Client: A tyrosine in a target loop lies amid several binder side chains. The target is an MmcQ/YjbR family DNA-binding protein from the Terrabacteria group, and the binder is a nanobody.

Target: MNTAEADAYLRAKPGAEKDLKAEWEWWRYLVGGKMFAAEFTVGPEHKEPYKGRRLLTLKCDPAWAEALRAEFPDAVYPGFYMDKRNWVSIDLDADVVDGLLMELCDHSYELVFSKLTKKLQREIAAAAGQTSSDF

Starting binder: EVQLVESGGGVVQPGGSLRLSCAASGSGFSSLFLYWYRQAAGIERELIATIAPDEFPLYVDSVKGRFTISRDNSENTMYLQMNSLRAEDTGLYYCAASREPVKDTPDYWGQGTLVTVSS

The predicted pose of the binder on its target:
Amino acid sequence: MNTAEADAYLRAKPGAEKDLKAEWEWWRYLVGGKMFAAEFTVGPEHKEPYKGRRLLTLKCDPAWAEALRAEFPDAVYPGFYMDKRNWVSIDLDADVVDGLLMELCDHSYELVFSKLTKKLQREIAAAAGQTSSDF
Amino acid sequence: EVQLVESGGGVVQPGGSLRLSCAASGSGFSSLFLYWYRQAAGIERELIATIAPDEFPLYVDSVKGRFTISRDNSENTMYLQMNSLRAEDTGLYYCAASREPVKDTPDYWGQGTLVTVSS
């Protein structure tokens, strides 16, 4: 899944907002003001395994994150700049099956969305339904 | 809640060095995202460096290669080693923290420590 496809998939999540963290040139994907995904290319000044990689960074269940890193050691890394237990970074130029990547995007969104206040969850759901009914 | 106290500011000549400390109180220091900001007179606070719970540092271009951010989770303390100081580094330096990654505005702030670089 290329950058444009990943971007479209993430932006389609209910209440998703995209912005640029200019200090680092990171594209962030947020729901209810909380980040559930980040896309960026790691600069040449950083260390391996991250150096120069185009990463999609996602929140992930710790047990699943460990299993993914073990299964895909050349594609899935501990989350760059993140709590390494709860985040993974996926090399978008590596050979990761699109279905798995979409599932991981869904998982990250759900982990973050579920921690929002119930009021905010309802507001996001209502806005998504209203948007759908307009078409 | 988290309380943050900076120390180590002072007056230094251009080309000199200073080491700032930020002592934290409260629980959960090891899971905090930590930041150094600075504010020159008449200018908004600017982020200069940050360090994640895994100790991964990030710097803005103006300080790369001169400043080193670090943390000691056993002492609940963050540091900023500032080398090759310049007049434009003069300002009030704040430590800050958040519990969530990549926030626009950190949740917790120190009072600031003054750094003056003058000949």
């Amino acid at each position: 899944m290329n950058t444009a496809e990943a971007d479209a998939y993430l932006r389609a999540k209910p209440g998703a907002e995209k912005d640029l963290k200019a200090e680092w040139e990171w594209w962030r994907y947020l729901v209810g003001g909380k980040m559930f995904a980040a896309e960026f290319t790691v600069g040449p000044e950083h260390k391996e395994p991250y150096k120069g990689r185009r990463l999609l960074t996602l929140k992930c269940d710790p047990a699943w994150a460990e299993a993914l890193r073990a299964e895909f050691p050349d594609a899935v890394y501990p989350g760059f700049y993140m709590d390494k237990r709860n985040w993974v970074s996926i090399d978008l130029d590596a050979d990761v099956v699109d279905g798995l990547l979409m599932e991981l995007c869904d998982h990250s969104y759900e982990l973050v969305f579920s921690k929002l206040t119930k009021k905010l969850q309802r507001e996001i759901a209502a806005a998504a339904g209203q948007t759908s009914s307009d078409f | 809640e988290v309380q943050l106290v900076e120390s180590g500011g002072g007056v230094v000549q251009p080309g000199g060095s200073l080491r700032l400390s930020c002592a934290a109180s409260g629980s959960g220091f090891s899971s905090l995202f930590l930041y150094w900001y600075r504010q020159a007179a008449g200018i908004e606070r600017e982020l200069i460096a940050t360090i994640a719970p895994d100790e991964f540092p990030l710097y803005v271009d103006s300080v790369k290669g001169r400043f080193t951010i670090s943390r000691d989770n056993s002492e609940n303390t963050m540091y900023l080693q500032m080398n090759s100081l310049r007049a434009e580094d003069t300002g009030l330096y704040y430590c800050a923290a958040s519990r969530e990654p990549v926030k626009d505005t950190p949740d917790y702030w120190g009072q600031g420590t003054l750094v003056t670089v003058s000949s």

Consultant: That is the target's Y81, numbering each chain sequentially, without an antibody scheme. Every structure and binding effect here is a model's presumably reasonable guess, and none is measured.

Client: What does the binder substitution A52T do? This CDR2 alanine rests against the target's Y81.

Consultant: It is predicted to weaken binding, so alanine stays. The complex cannot be placed reliably, which leaves crowding by threonine only a guess.

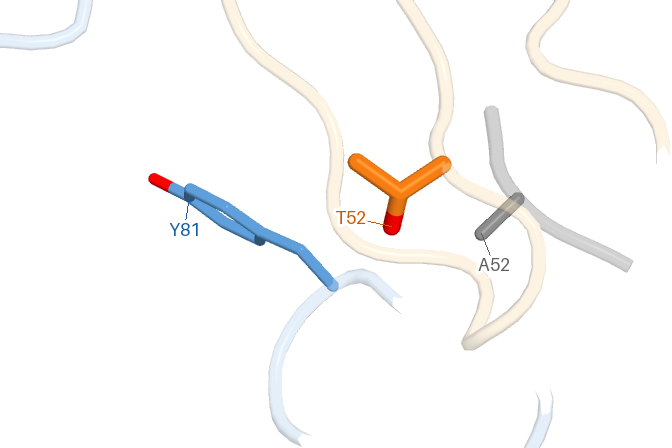
A52T beside target Y81, with the old side chain gray, the new one orange and target residues blue. Throughout, dashed lines are the polar contacts of just the one model drawn; only those that persist from model to model count as bonds in the text.

Client: And F56T, where a CDR2 phenylalanine touches the target's H46, F80 and Y81?

Consultant: Predicted affinity increases, and this becomes the working design. Threonine gives up H46 but keeps F80 and Y81, suggesting that a compact side chain fits better beside those rings.

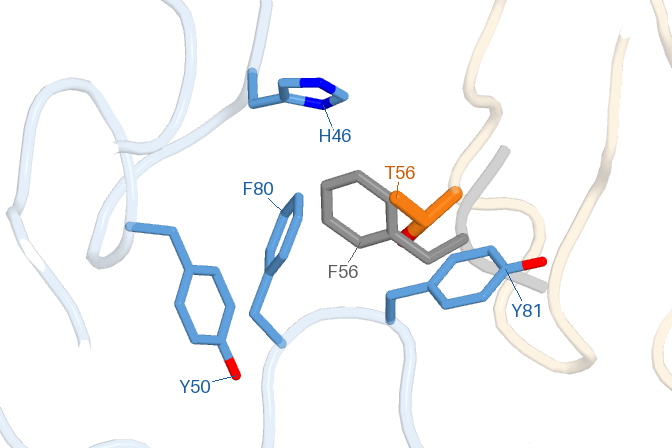
F56T with target H46, Y50, F80 and Y81.

Client: L58, also in CDR2, meets the target's W24, W26 and Y81. What about L58V?

Consultant: Predicted binding is weaker, and leucine remains. Valine reaches only W24, the binder shifts, and its T50 loses a hydrogen bond to Y81. Leucine's length probably helps it span these aromatics.

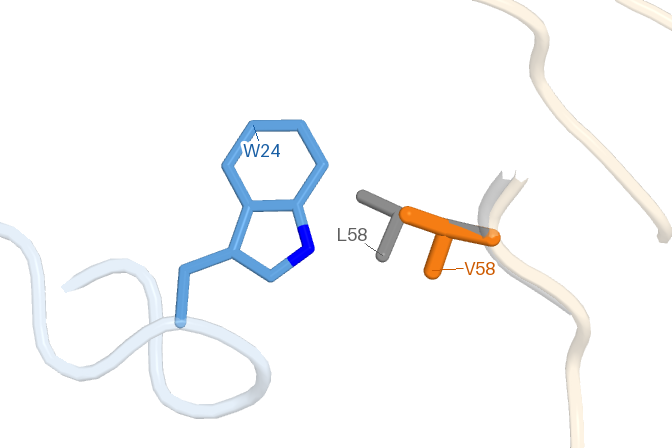
L58V near target W24, with the old binder laid onto the new pose.

Client: What happens with F33Y? This CDR1 ring lies against the target's Y81 and M82.

Consultant: The predicted effect is positive, so tyrosine is carried forward. It keeps Y81, loses M82 and hydrogen-bonds to the backbone of target D83. The added hydroxyl plausibly anchors the ring to this loop.

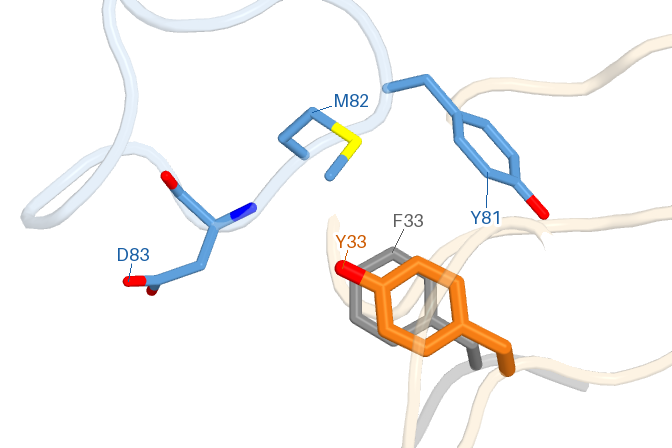
F33Y with target Y81, M82 and D83.

Client: In CDR3, D104 forms salt bridges with the target's K21 and R28 but sits near its negative D19. How does D104Q fare?

Consultant: Predicted affinity is lower, so aspartate stays. Glutamine touches R28 and hydrogen-bonds to the backbone of target L20. Losing the salt bridges apparently outweighs relieving the repulsion.

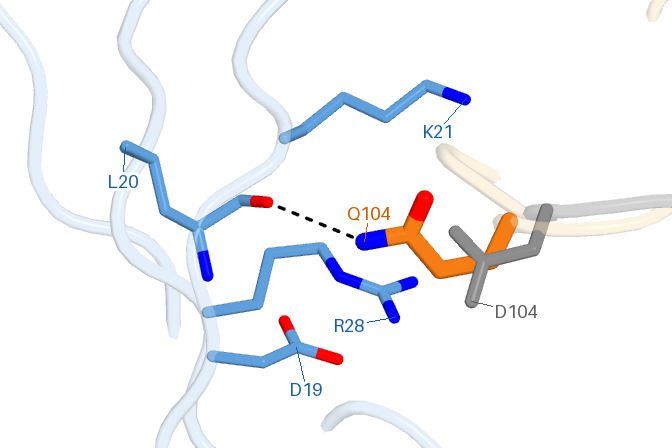
D104Q with target D19, L20, K21 and R28.

Client: And P57S, at a CDR2 proline that only grazes the target's H46?

Consultant: This step is predicted to strengthen binding and joins the working design. Serine also just brushes H46, while binder V102 loses its contact with target Y81 and its backbone hydrogen bond to target R28. The contacts don't explain the gain.

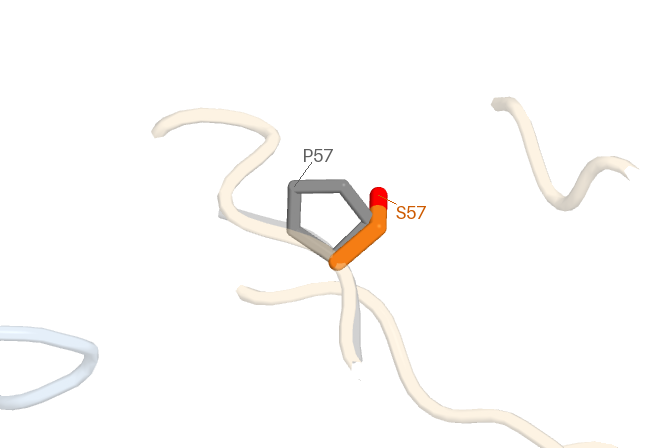
P57S, with no target residue near enough to draw.

Client: What does L58V do in this background, where leucine touches the target's W24, W26, F80 and Y81?

Consultant: Predicted affinity decreases sharply, and leucine is kept. Valine holds only W24, and binder Y33 loses a hydrogen bond to the Y81 backbone. Again, valine seems too short.

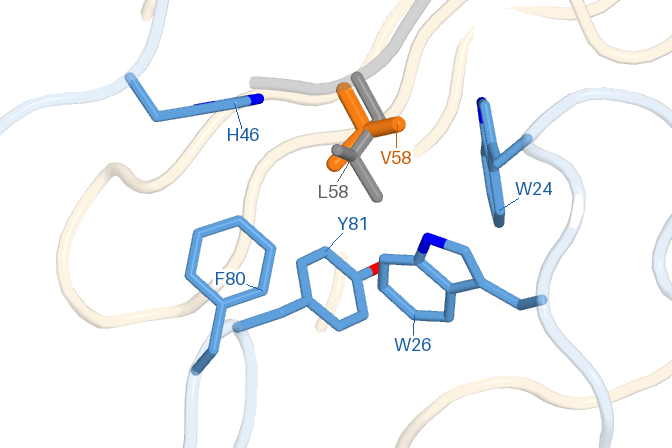
L58V with target W24, W26, H46, F80 and Y81.

Client: Binder Y33 leans on target Y81 and hydrogen-bonds to the backbone there and at D83. What about Y33T?

Consultant: Predicted binding is far weaker, so the substitution is dropped. Threonine still touches Y81 but makes neither hydrogen bond, probably because it lacks the ring's reach.

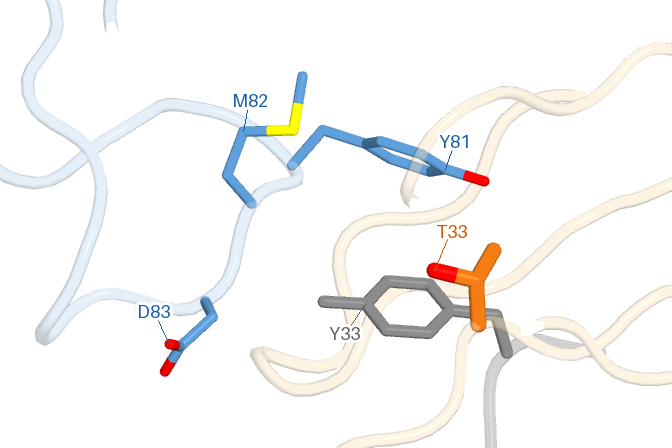
Y33T with target Y81, M82 and D83.

Client: And Y33W, replacing that same tyrosine against the target's Y81 and D83?

Consultant: Predicted affinity is higher, and the working design takes W33. Tryptophan covers target Y81 and M82 and hydrogen-bonds to the Y81 backbone. Binder D54 also bonds to that backbone, giving up its salt bridge with target K84. A broad ring with a hydrogen-bond donor seems to suit this loop.

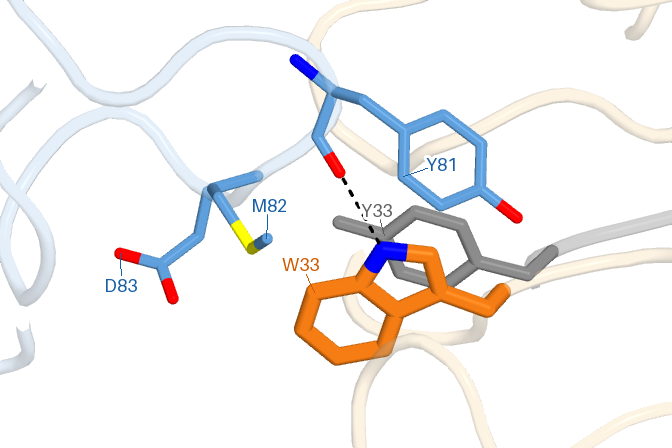
Y33W with target Y81, M82 and D83.

Client: Binder T56 sits against the target's F80 and Y81. What comes of T56W?

Consultant: The predicted effect is strongly negative, so threonine stays. Tryptophan touches target H46, K47, Y50 and F80 but leaves Y81. Its bulk may force it away from the central tyrosine, and the new contacts apparently don't compensate.

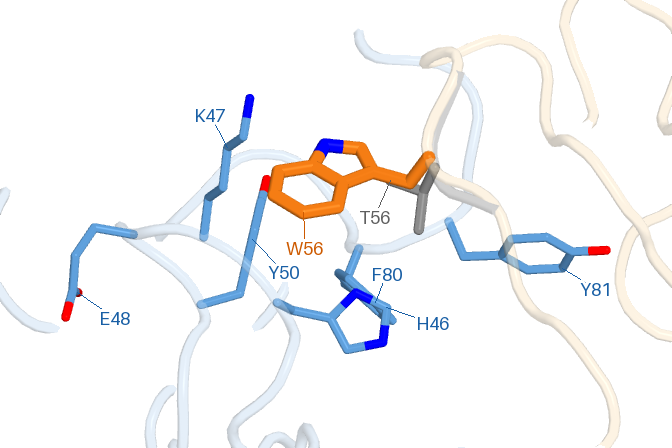
T56W with target H46, K47, E48, Y50, F80 and Y81.

Client: How about P101K? This CDR3 proline nestles among the target's M35, M82 and W87.

Consultant: It is predicted to weaken binding greatly and is set aside. Lysine touches target Y81 and M82, losing M35 and W87. A flexible, charged chain is probably a poor match for that hydrophobic patch.

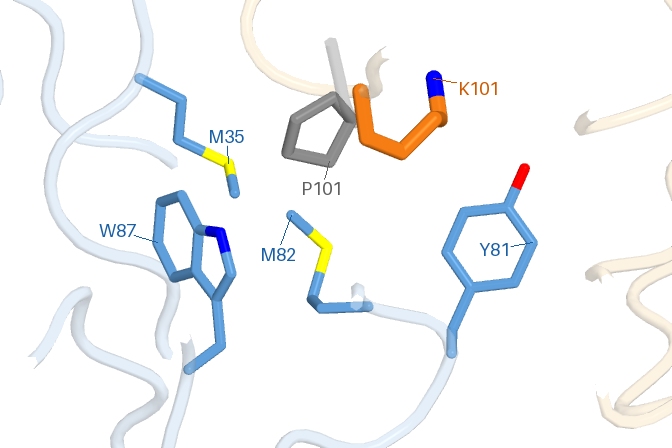
P101K with target M35, Y81, M82 and W87.

Client: What about A52I, at the binder alanine next to target Y81?

Consultant: Predicted affinity is much lower, so alanine remains. Isoleucine still touches Y81, but binder D54 loses its hydrogen bonds to the target backbone at Y81 and M82. The extra bulk may prop the loops apart.

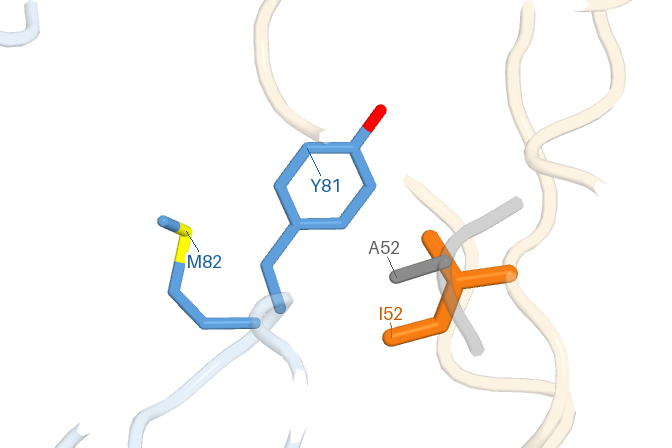
A52I with target Y81 and M82.

Client: And A52D, at that same contact with target Y81?

Consultant: Predicted binding is weaker, leaving the working design as it is. Aspartate keeps Y81 and adds a salt bridge to target K84, but binder D54 loses its hold on Y81. Fit seems to matter more here than an extra charge pair.

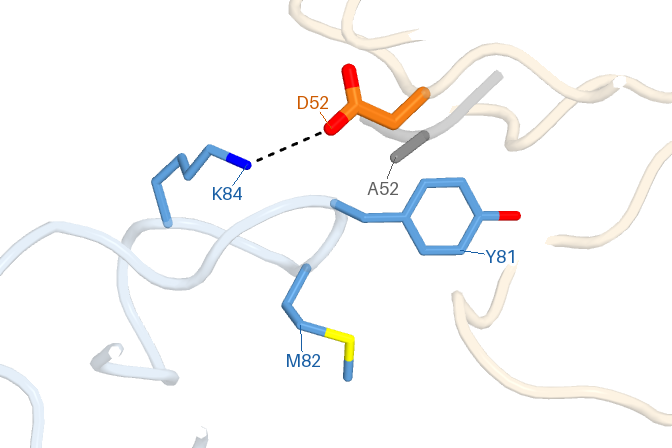
A52D with target Y81, M82 and K84.

Client: What does T56V do, where threonine meets the target's F80 and Y81?

Consultant: Predicted affinity is essentially unchanged, and threonine is retained. The similarly shaped valine touches both rings too, suggesting that size matters more than the hydroxyl.

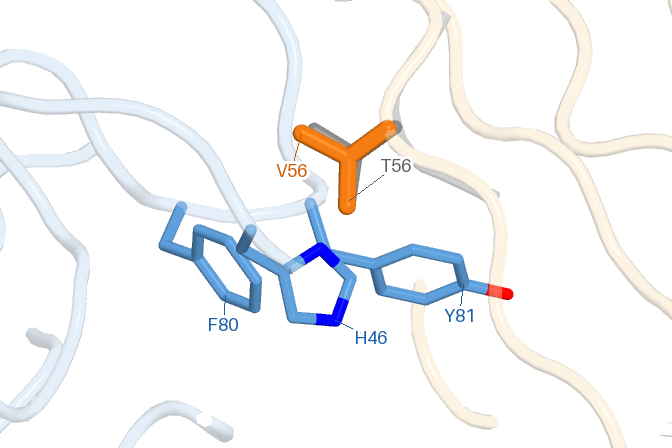
T56V with target H46, F80 and Y81.

Client: With W33 in the binder, L58 contacts the target's W24, F80 and Y81. How does L58V fare here?

Consultant: Predicted affinity decreases, so leucine stays. Valine keeps W24 and Y81 but misses F80, and binder K64 loses its salt bridge to target E45. Shorter reach remains the likely cause.

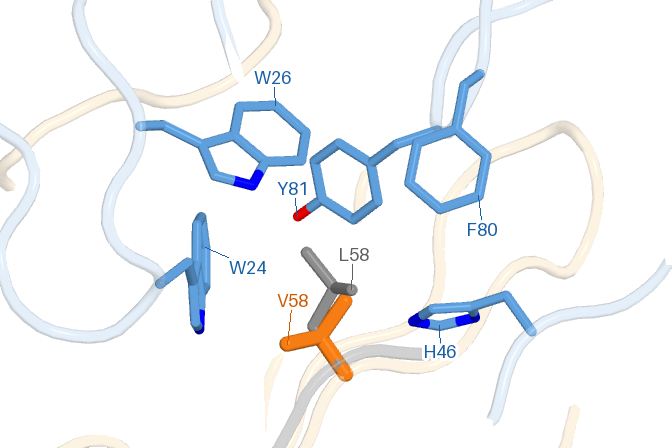
L58V with target W24, W26, H46, F80 and Y81.

Client: In CDR2, D54 touches the target's Y81 and M82 and hydrogen-bonds to the backbone of each. What about D54Y?

Consultant: The predicted effect is negative, and aspartate is kept. Tyrosine lies against target D83 and K84 instead, without those bonds. It is probably too large to tuck against the backbone.

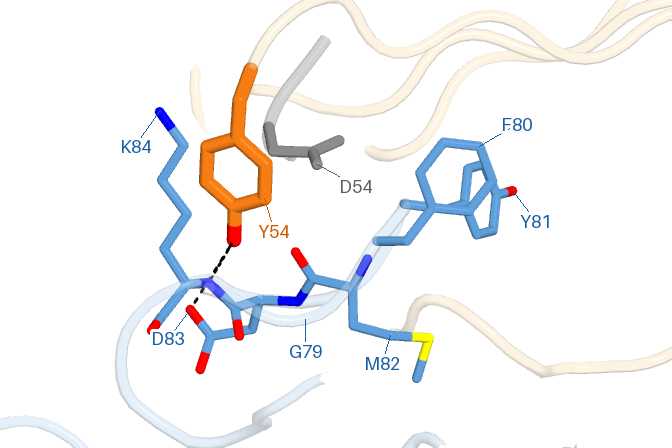
D54Y with target G79, F80, Y81, M82, D83 and K84.

Client: And P101L, at the proline touching the target's M35, M82 and W87?

Consultant: Predicted binding is much weaker, so proline remains. The binder shifts, and leucine, like lysine, meets only target Y81 and M82. Hydrophobicity alone appears insufficient, so proline's compact shape or rigid backbone may be what counts.

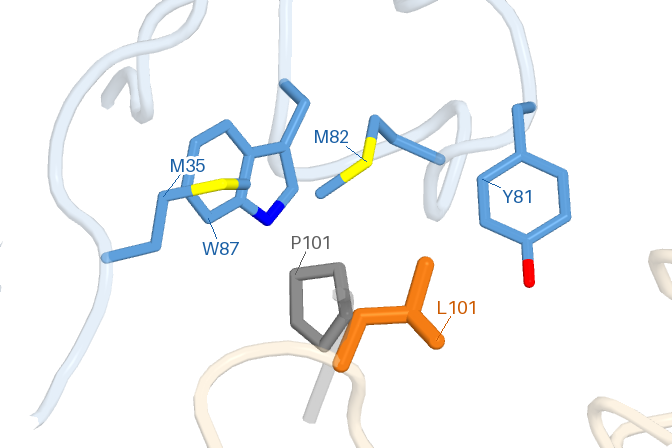
P101L with target M35, Y81, M82 and W87.

Client: T50 in CDR2 touches the target's W24 and Y81 and hydrogen-bonds to the latter. What does T50L do?

Consultant: This step is predicted to weaken binding substantially and is not kept. Leucine retains only W24. Having no hydroxyl, it cannot make threonine's side-chain bonds, and its bulk may also fit poorly beside Y81.

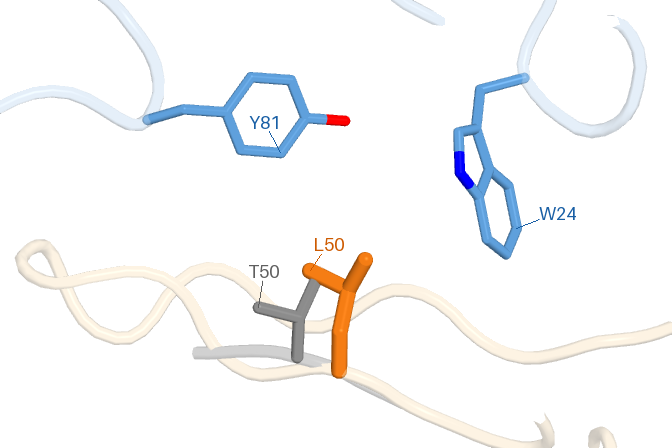
T50L with target W24 and Y81.

Client: Which design is best overall?

Consultant: The one carrying F33W, F56T and P57S. Its predicted affinity is far higher than the starting binder's, and its interface is modelled with confidence.

Final binder: EVQLVESGGGVVQPGGSLRLSCAASGSGFSSLWLYWYRQAAGIERELIATIAPDETSLYVDSVKGRFTISRDNSENTMYLQMNSLRAEDTGLYYCAASREPVKDTPDYWGQGTLVTVSS

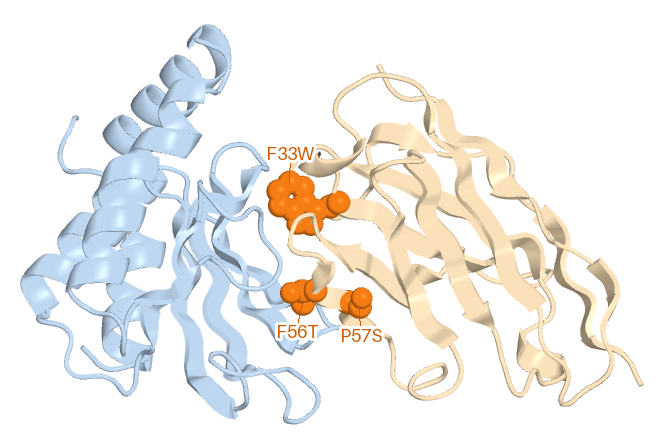
The final complex, target pale blue and binder pale orange, with side chains that differ from the start as orange spheres.

Client: So what does this target want from a binder?

Consultant: The predictions favor a close fit around the target's Y81, with hydrogen bonds to its loop backbone. On the binder, that means a large aromatic donor at 33, threonine at 50, tiny alanine at 52 and aspartate at 54. Position 56 suits compact threonine or valine, and leucine at 58 spans the target's W24, F80 and Y81. Serine is preferred to proline at 57, for unclear reasons.

In CDR3, they favor proline at 101 against the target's M35, M82 and W87, and aspartate at 104 near its R28. They argue against shortening 33 or 58, enlarging 52, putting bulky rings at 54 or 56, swapping T50 for leucine, replacing P101 with a long chain, or neutralizing D104.